Scientist: A lone tryptophan sits among leucines and phenylalanines at this site on MntR, a transcriptional regulator from a Bacteroidota bacterium.

The target sequence is MITFSKQDFLKNIYKQKEKGNDSTSASYLADVLNVSNAAISDMSKKLSVDGLIHYRPYKGLVLTSQGEKEALKVLRRHRLWEMFLVKTLEMDWSEVHEEAENLEHLSSDQLMDKIDAFLDFPDFDPHGSPIPDRDGNMPDSPVLILLNKAKTGEEYKIARVMDSDNKIIKYLGKAGLVIGASIEIIDKFDFDNSINVLINGKEIILSEKMSKTIYLVSTQVESF

The starting binder, 63 residues long, is SDEEEEKIEILEKQFEKQVEKVAKELGSDNEEELAKFLLKLLKKMKKKGNVELIVKFMKVLAS

Co-folded model of the target and the binder:
Amino acid sequence: MITFSKQDFLKNIYKQKEKGNDSTSASYLADVLNVSNAAISDMSKKLSVDGLIHYRPYKGLVLTSQGEKEALKVLRRHRLWEMFLVKTLEMDWSEVHEEAENLEHLSSDQLMDKIDAFLDFPDFDPHGSPIPDRDGNMPDSPVLILLNKAKTGEEYKIARVMDSDNKIIKYLGKAGLVIGASIEIIDKFDFDNSINVLINGKEIILSEKMSKTIYLVSTQVESF
Amino acid sequence: SDEEEEKIEILEKQFEKQVEKVAKELGSDNEEELAKFLLKLLKKMKKKGNVELIVKFMKVLAS
């Protein structure tokens, strides 16, 4: 049986911040960690006493500066292991998350410094997510546009895939929707919020769910 | 060359003998489990025939 750790708790709060959520609900953490609300409440109290989070009823959970520092160390280990598994062991980008989750807790930051150097200090993981350096600094990243917010008739490049299950990631890979691929938004359908895109000369309809997991960068200078 | 392959084999055998020490020095939660992973990893890299990568990996971990 696997129980959630302080590290998993802090990492998941940080990942919500990455998505633009200034705080994280206890119910979200209970769901993503697959534990009871009581377990989340108990851990929240511990981490608040330790100075790693601010726990405020009705406003959710927010990392302190020290809590963010700890979360970034865990996130760095996770993203470095994913990059290692894809680049070195040639694992599919849809298969690496669970293995990296296990490895991050087995590994010291000293080991991760060696893995970082081995990989020649990568800035981004296989899903386009930024890898913190050993001091918790993020690499420079472009401004990202969520696919469902992108403009019809414009061309973009796929920069990041977030918040997807392994089956979706595997489908995206097979369809050519990989990091760095050029993609054009052809049409958006009001009845189900699906989006028709052109990639590698082929039209593909993406569900609303998929369109909310794919992040793009513009390849165009703004007209006007 | 035969000489370089012999050096690689010697280095691999040295690492296998010391994997528990490496896992102890570089592990965090469960040193035995990390040691098992490192051995599994070396076997996988050898099966792929990527000898230069194996040598680089072992040197980095031993440094």
């Amino acid at each position: 049986m696997i129980t959630f750790s302080k590290q998993d708790f802090l990492k998941n709060i940080y990942k919500q911040k990455e998505k633009g959520n200034d705080s994280t609900s206890a119910s979200y953490l209970a769901d993503v960690l697959n534990v009871s609300n009581a377990a989340i409440s108990d851990m929240s109290k511990k981490l608040s006493v330790d100075g790693l989070i601010h726990y405020r009823p009705y406003k959710g959970l927010v990392l302190t500066s020290q809590g963010e520092k700890e979360a970034l160390k865990v996130l760095r280990r996770h993203r470095l292991w994913e990059m290692f598994l894809v680049k070195t062991l040639e694992m599919d980008w849809s298969e690496v998350h669970e293995e990296a989750e296990n490895l991050e807790h087995l590994s010291s930051d000293q080991l991760m410094d060696k893995i970082d150097a081995f990989l020649d200090f990568p800035d981004f993981d296989p899903h386009g997510s930024p890898i913190p350096d050993r001091d918790g600094n993020m690499p420079d990243s472009p401004v990202l546009i969520l696919l469902n917010k992108a403009k019809t008739g414009e061309e973009y490049k796929i920069a990041r895939v977030m918040d997807s299950d392994n089956k979706i990631i595997k489908y995206l890979g097979k369809a050519g929707l990989v990091i760095g691929a050029s993609i054009e938004i052809i049409d958006k359908f009001d009845f189900d919020n699906s989006i028709n895109v052109l990639i590698n000369g082929k039209e593909i309809i993406l569900s609303e769910k998929m369109s909310k997991t794919i992040y793009l960068v513009s390849t165009q200078v703004e007209s006007f | 060359s035969d000489e370089e392959e012999e050096k690689i084999e010697i280095l691999e055998k040295q690492f296998e003998k010391q994997v528990e020490k490496v896992a102890k020095e570089l592990g965090s939660d469960n040193e035995e489990e990390l040691a098992k992973f490192l051995l599994k990893l070396l076997k996988k890299m050898k099966k792929k025939g990527n000898v230069e990568l194996i040598v680089k990996f072992m040197k980095v971990l031993a440094s």

Colleague: That tryptophan is the target's W81. All the structures and binding effects we discuss are computed, not measured.

Scientist: The first trial mutates the binder with L26K and V60T. Is binding worse or better?

Colleague: Worse, by prediction. L26, on the binder's first helix, rests against the target's Q110, L111 and K114 and hydrogen-bonds to S108 through its backbone. K26 makes no lasting contact, and the backbone bond from binder S28 to target L106 also goes. T60 keeps valine's contacts with K114 and F118, so I suspect the lysine, whose charge suits a leucine neighbour poorly.

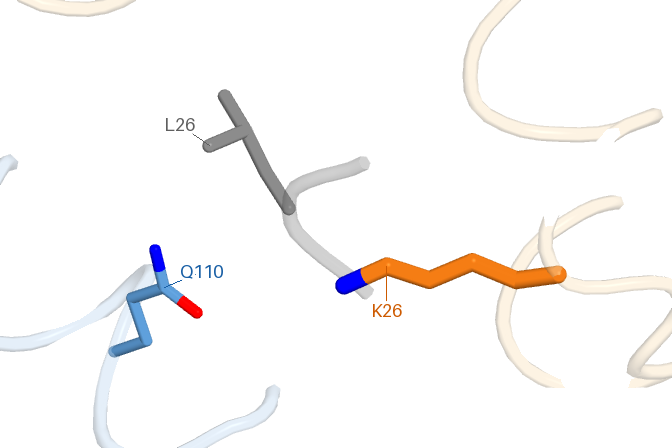
L26K near target Q110, with the old binder laid onto the new pose: old side chain gray, new one orange, target blue. Dashes in these pictures mark polar contacts in a single prediction; only those that persist from model to model count as bonds in the text.

Scientist: Are L26A and V60L favourable or unfavourable?

Colleague: Strongly unfavourable in the prediction, with no reliable placement on the target. Alanine removes most of L26's nonpolar surface, while leucine adds bulk where V60, on the third helix, meets the target's K114 and F118. Either could contribute.

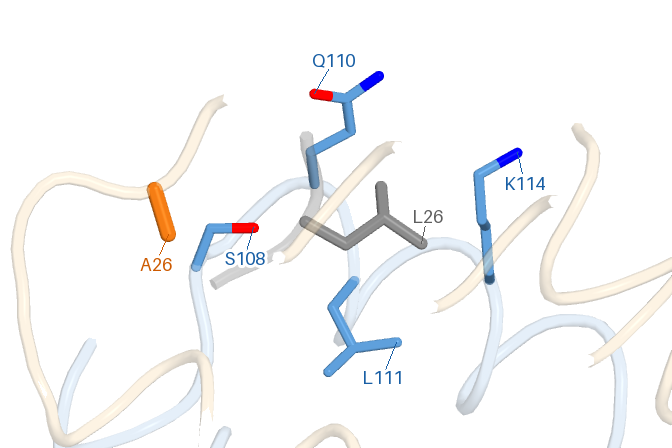
L26A laid onto the earlier pose, beside target S108, Q110, L111 and K114.

Scientist: Do F37I and F57M damage the interface?

Colleague: Yes, predicted binding suffers badly. The binder's F37, on the second helix, touches target L103, and its F57, on the third, meets F84 and F118. Both replacements stay hydrophobic but give up a flat ring. The pose becomes too uncertain to show which matters.

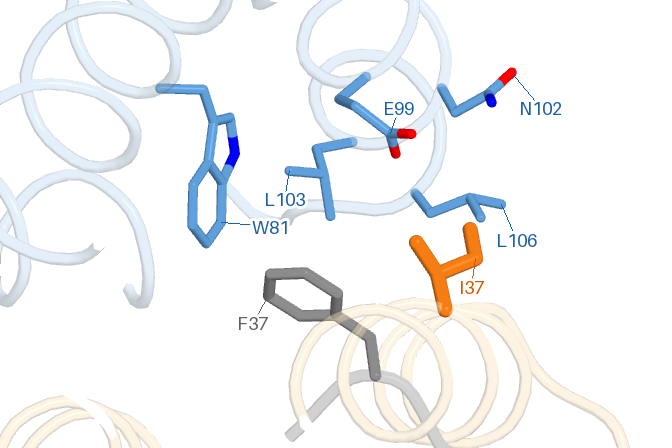
F37I with target W81, E99, N102, L103 and L106.

Scientist: Does the variant with E33A and K56M bind more tightly than the best design so far?

Colleague: No, modelled binding is much weaker, with no dependable pose. The binder's E33 lies against target L106, and its K56 against F118. Less polar side chains might seem to suit those partners, so the contacts don't explain this.

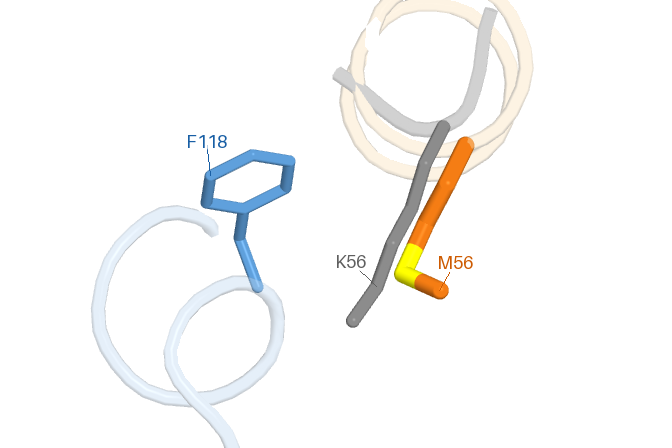
K56M laid onto the earlier pose, beside target F118.

Scientist: Do S28A and L34T make it bind better?

Colleague: No, it is predicted to bind worse. The binder's loop residue S28 touches S107 and bonds to the backbone of L106; alanine keeps neither contact. L34, on the second helix, covers L106 and L111, whereas the smaller, polar threonine only grazes L106. Binder L26 also loses its bond to the S108 backbone, and L53 leaves F118. Thinner hydrophobic packing may be loosening the loop.

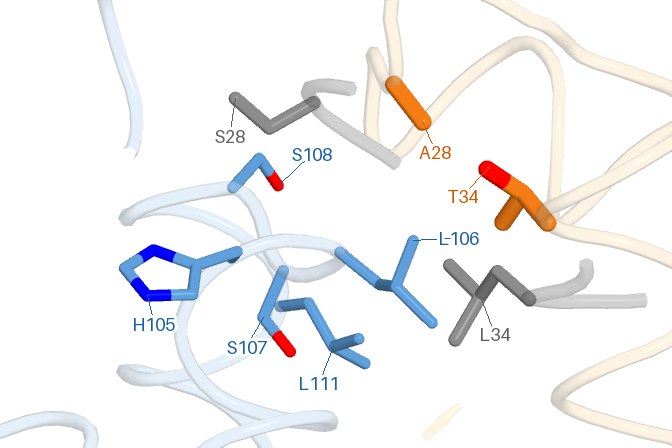
S28A and L34T with target H105, L106, S107, S108 and L111.

Scientist: Is binding worse or better with K48V and F57M?

Colleague: Far worse, as computed, and the binder finds no convincing position. Valine cannot make the salt bridge from binder K48 to target E90, and methionine removes the ring beside F84 and F118. F57M has now featured in two large losses, though never alone.

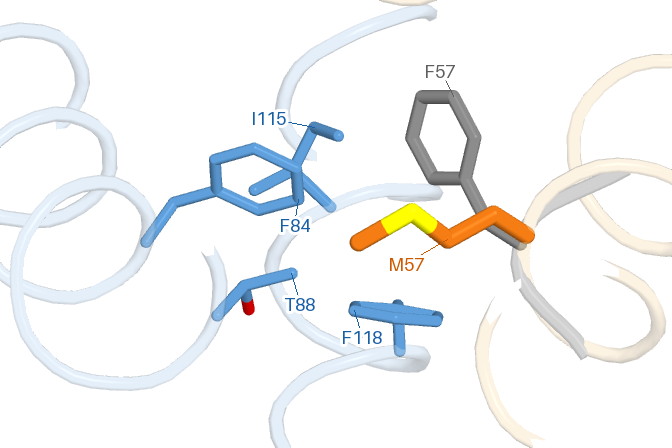
F57M laid onto the earlier pose, among target F84, T88, I115 and F118.

Scientist: Would you call L26A with D29N favourable or unfavourable?

Colleague: Unfavourable, in the model. A26 merely brushes S108, giving up leucine's packing and hydrogen bonds, and the loop's bond to L106 disappears. Binder D29 only skims H105 and L106, and N29 holds neither. The binder gains contacts from N30 to L106, F57 to I115 and L61 to K114, but apparently these don't compensate.

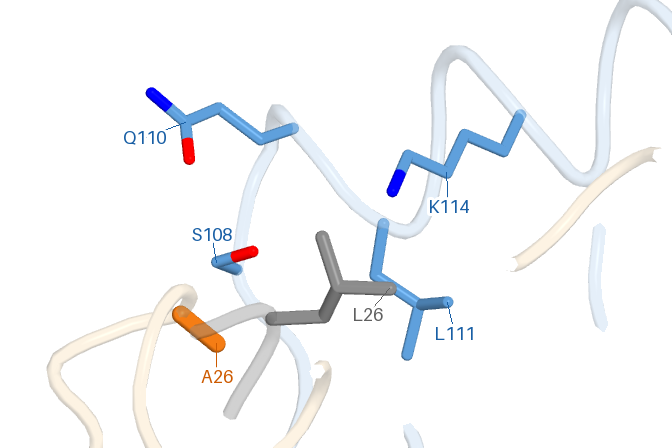
L26A with target S108, Q110, L111 and K114.

Scientist: Can you tell me whether E25R and E33F harm the interface?

Colleague: Yes, expected binding falls sharply, and no trustworthy pose emerges. The binder's E25, on the first helix, has no persistent target contact to lose. A ring replacing E33 could crowd target L106, but that is a guess, and the charge reversal may matter too.

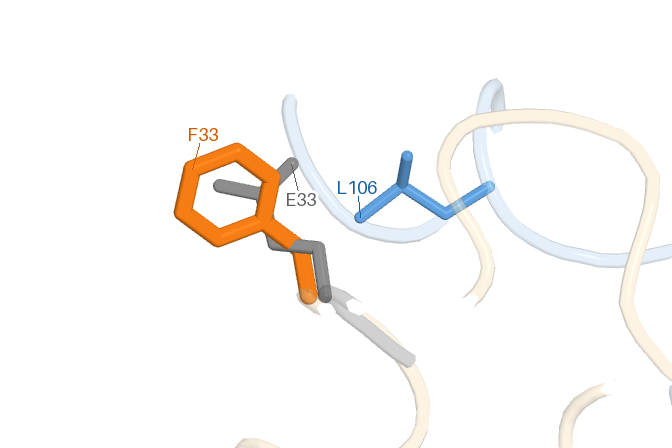
E33F beside target L106.

Scientist: With L34Y and F37L, does it bind more tightly?

Colleague: No, predicted binding is far weaker, and the placement is unreliable. Tyrosine brings a large ring and a hydroxyl to where binder L34 fits against target L106 and L111, while leucine shrinks the side chain facing L103. Poor fit is plausible, but the effects can't be separated.

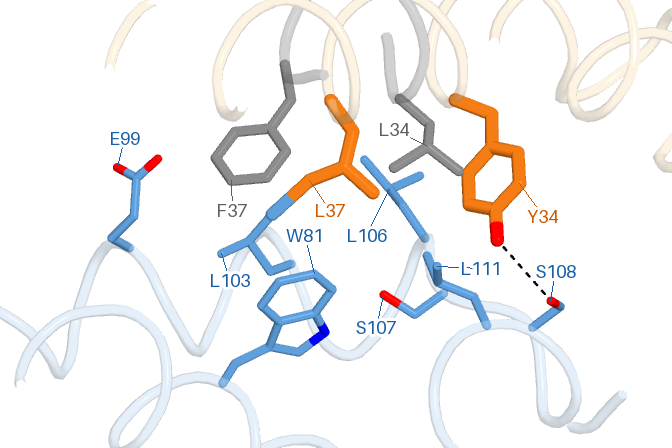
L34Y and F37L with target W81, E99, L103, L106, S107, S108 and L111.

Scientist: Do F57Y and L61I improve binding?

Colleague: No, it is computed to bind much worse, without a credible pose. Tyrosine adds a hydroxyl near the target's F84 and F118, which may be costly to bury. Isoleucine also reshapes binder position 61, though L61 only lightly touches L111 and K114.

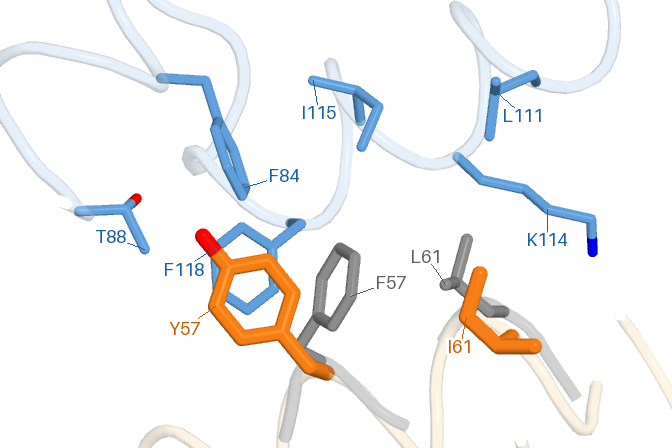
F57Y and L61I laid onto the earlier pose, with target F84, T88, L111, K114, I115 and F118.

Scientist: Worse or better with L26K and S28K?

Colleague: Much worse, by prediction, with no settled arrangement. Both binder positions normally bond to the target's backbone, at S108 and L106. Lysine at 26 again puts charge beside L111 and K114, which may disturb that pairing; the share due to K28 is unknown.

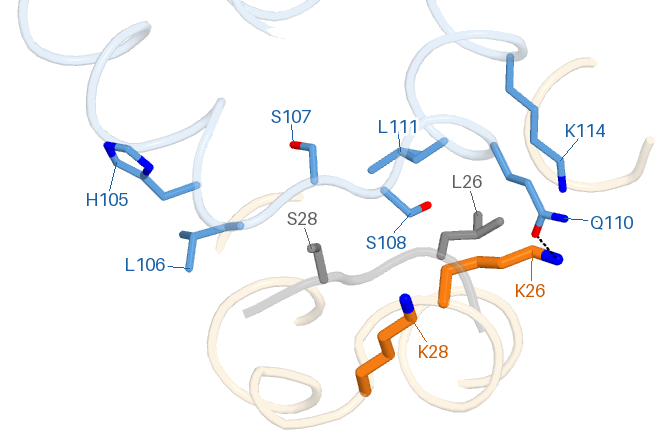
L26K and S28K along target H105, L106, S107, S108, Q110, L111 and K114.

Scientist: Are D29E and E33K favourable or unfavourable?

Colleague: Very unfavourable, as modelled, and the pose is again uncertain. Binder D29 is lengthened at the edge of target H105 and L106, and E33 reverses charge beside L106. Those modest contacts don't explain so large a loss. The starting design remains the best design so far.

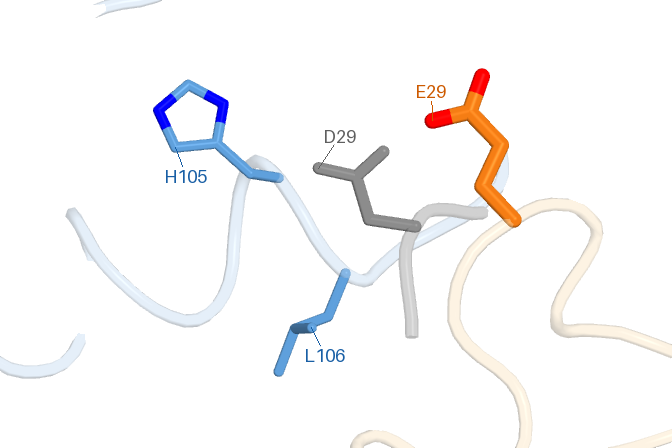
D29E near target H105 and L106.

Scientist: Do S28R and L41I damage the interface?

Colleague: No, they are predicted to benefit binding. R28 keeps serine's backbone bond to target L106, and its longer side chain lies along L106, S107 and S108, despite the nearby positive charge of R77. On the second helix, I41 keeps leucine's contacts with F84 and L89 and adds W81. Broader packing probably helps, though neither mutation earns the credit alone. Both carry forward.

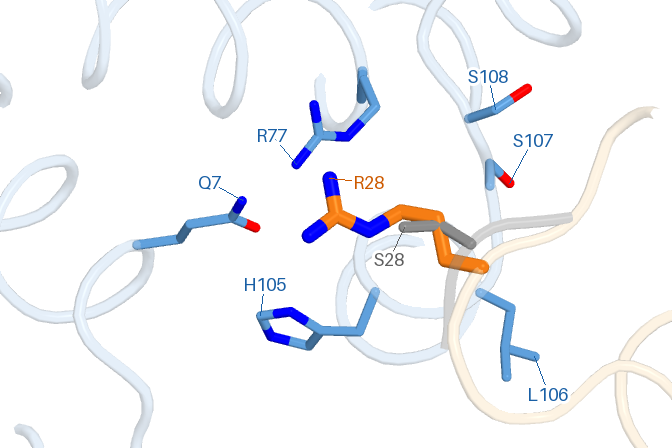
S28R with target Q7, R77, H105, L106, S107 and S108.

Scientist: Adding K44R and K48L, does it bind more tightly than the best design so far?

Colleague: Yes, it is predicted to bind more tightly. Binder K44 simply rests on target L89; arginine also reaches M91 and hydrogen-bonds to the L89 backbone. L48 gives up the E90 salt bridge but keeps a nonpolar contact with L89. Binder M45 gains F84, while F57 loses F118. The closer fit around L89 seems to outweigh those losses, and both mutations stay.

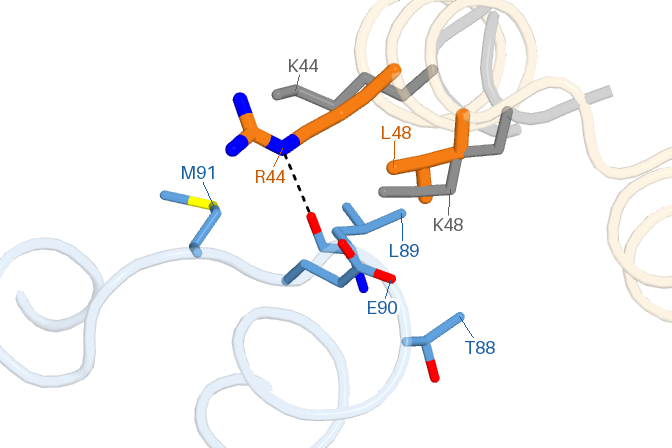
K44R and K48L with target T88, L89, E90 and M91.

Scientist: From there, do F37I and R44M make it bind better?

Colleague: No, modelled binding is worse. Binder F37 now spans target E99, N102, L103 and L106, whereas isoleucine reaches only L103. M44 still touches L89 and M91 but cannot donate arginine's hydrogen bond. Added contacts from binder L48 to E90 and F57 to F118 apparently don't make up the difference.

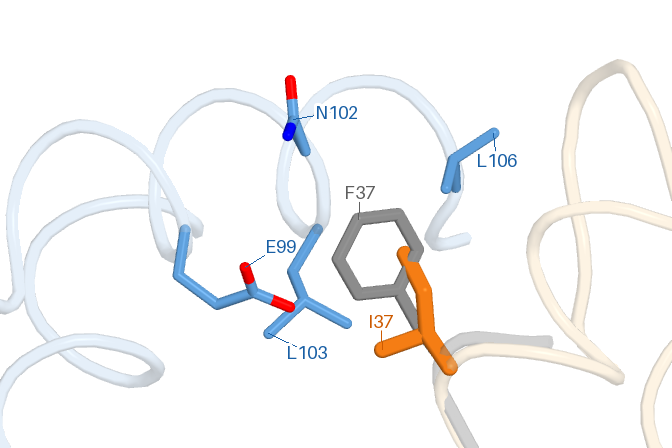
F37I with target E99, N102, L103 and L106.

Scientist: Is binding worse or better with L26Y and I54A?

Colleague: Worse, in the prediction. Y26 keeps leucine's bonds to target S108 and its packing, and binder position 54 has no stable target contact either way. Binder M45 loses F84, while L48 gains E90 and F57 gains F118. The contacts give no clear explanation; alanine might weaken the binder's own core.

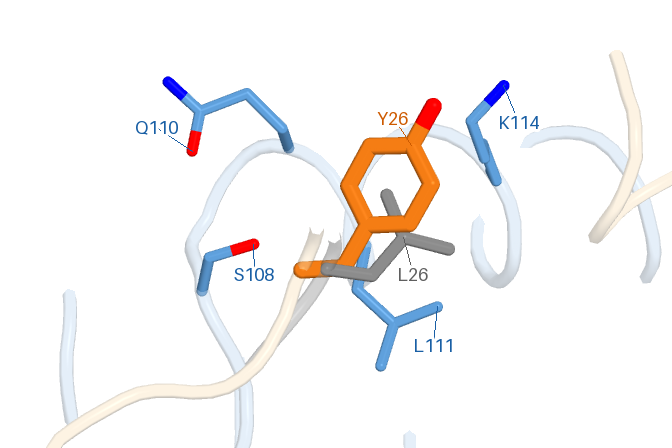
L26Y with target S108, Q110, L111 and K114.

Scientist: Are F37T and I41L favourable or unfavourable?

Colleague: Neither; the prediction looks neutral. T37 keeps target L103 and L106 but drops E99 and N102, and L41 keeps W81 and F84 but drops L89. Binder M45 trades F84 for T88, R44 loses M91, and F57 regains F118. So a ring at 37 seems dispensable in this setting. Neither mutation is kept.

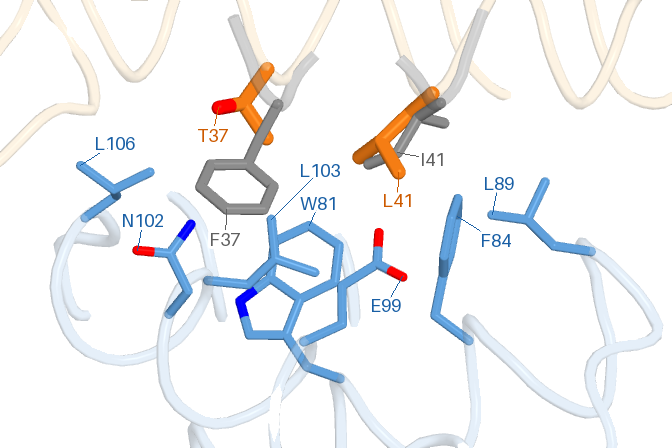
F37T and I41L with target W81, F84, L89, E99, N102, L103 and L106.

Scientist: Which design is best overall?

Colleague: The one with S28R, L41I, K44R and K48L. It is predicted to bind far better than the start, with a confidently modelled interface.

Its sequence is SDEEEEKIEILEKQFEKQVEKVAKELGRDNEEELAKFLLKILKRMKKLGNVELIVKFMKVLAS

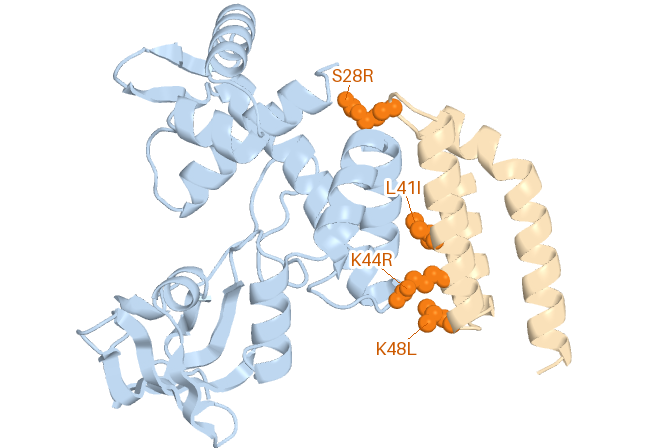
The final complex, with the target pale blue, the binder pale orange and the mutated side chains as orange spheres.

Scientist: What does this target want from a binder?

Colleague: The predictions favor hydrophobic coverage with backbone hydrogen bonds at its edges. At one edge, binder L26 and R28 bond to target S108 and L106, while L34 covers L106 and L111. In the middle, they favor an aliphatic side chain at 41 against W81 and F84, with phenylalanine kept at 57 beside F84. Position 37 covers L103, and threonine can serve there, at least alongside L41. At the other edge, they favor arginine at 44, bonding to the L89 backbone, paired with leucine at 48; the E90 salt bridge appears optional. Binder L53, K56 and V60 cover F118.

They disfavor lysine or alanine at 26, threonine or tyrosine at 34, and the replacements tried for E33 and F57. Every mutation comes with a partner, so these warnings are inferences from pairs.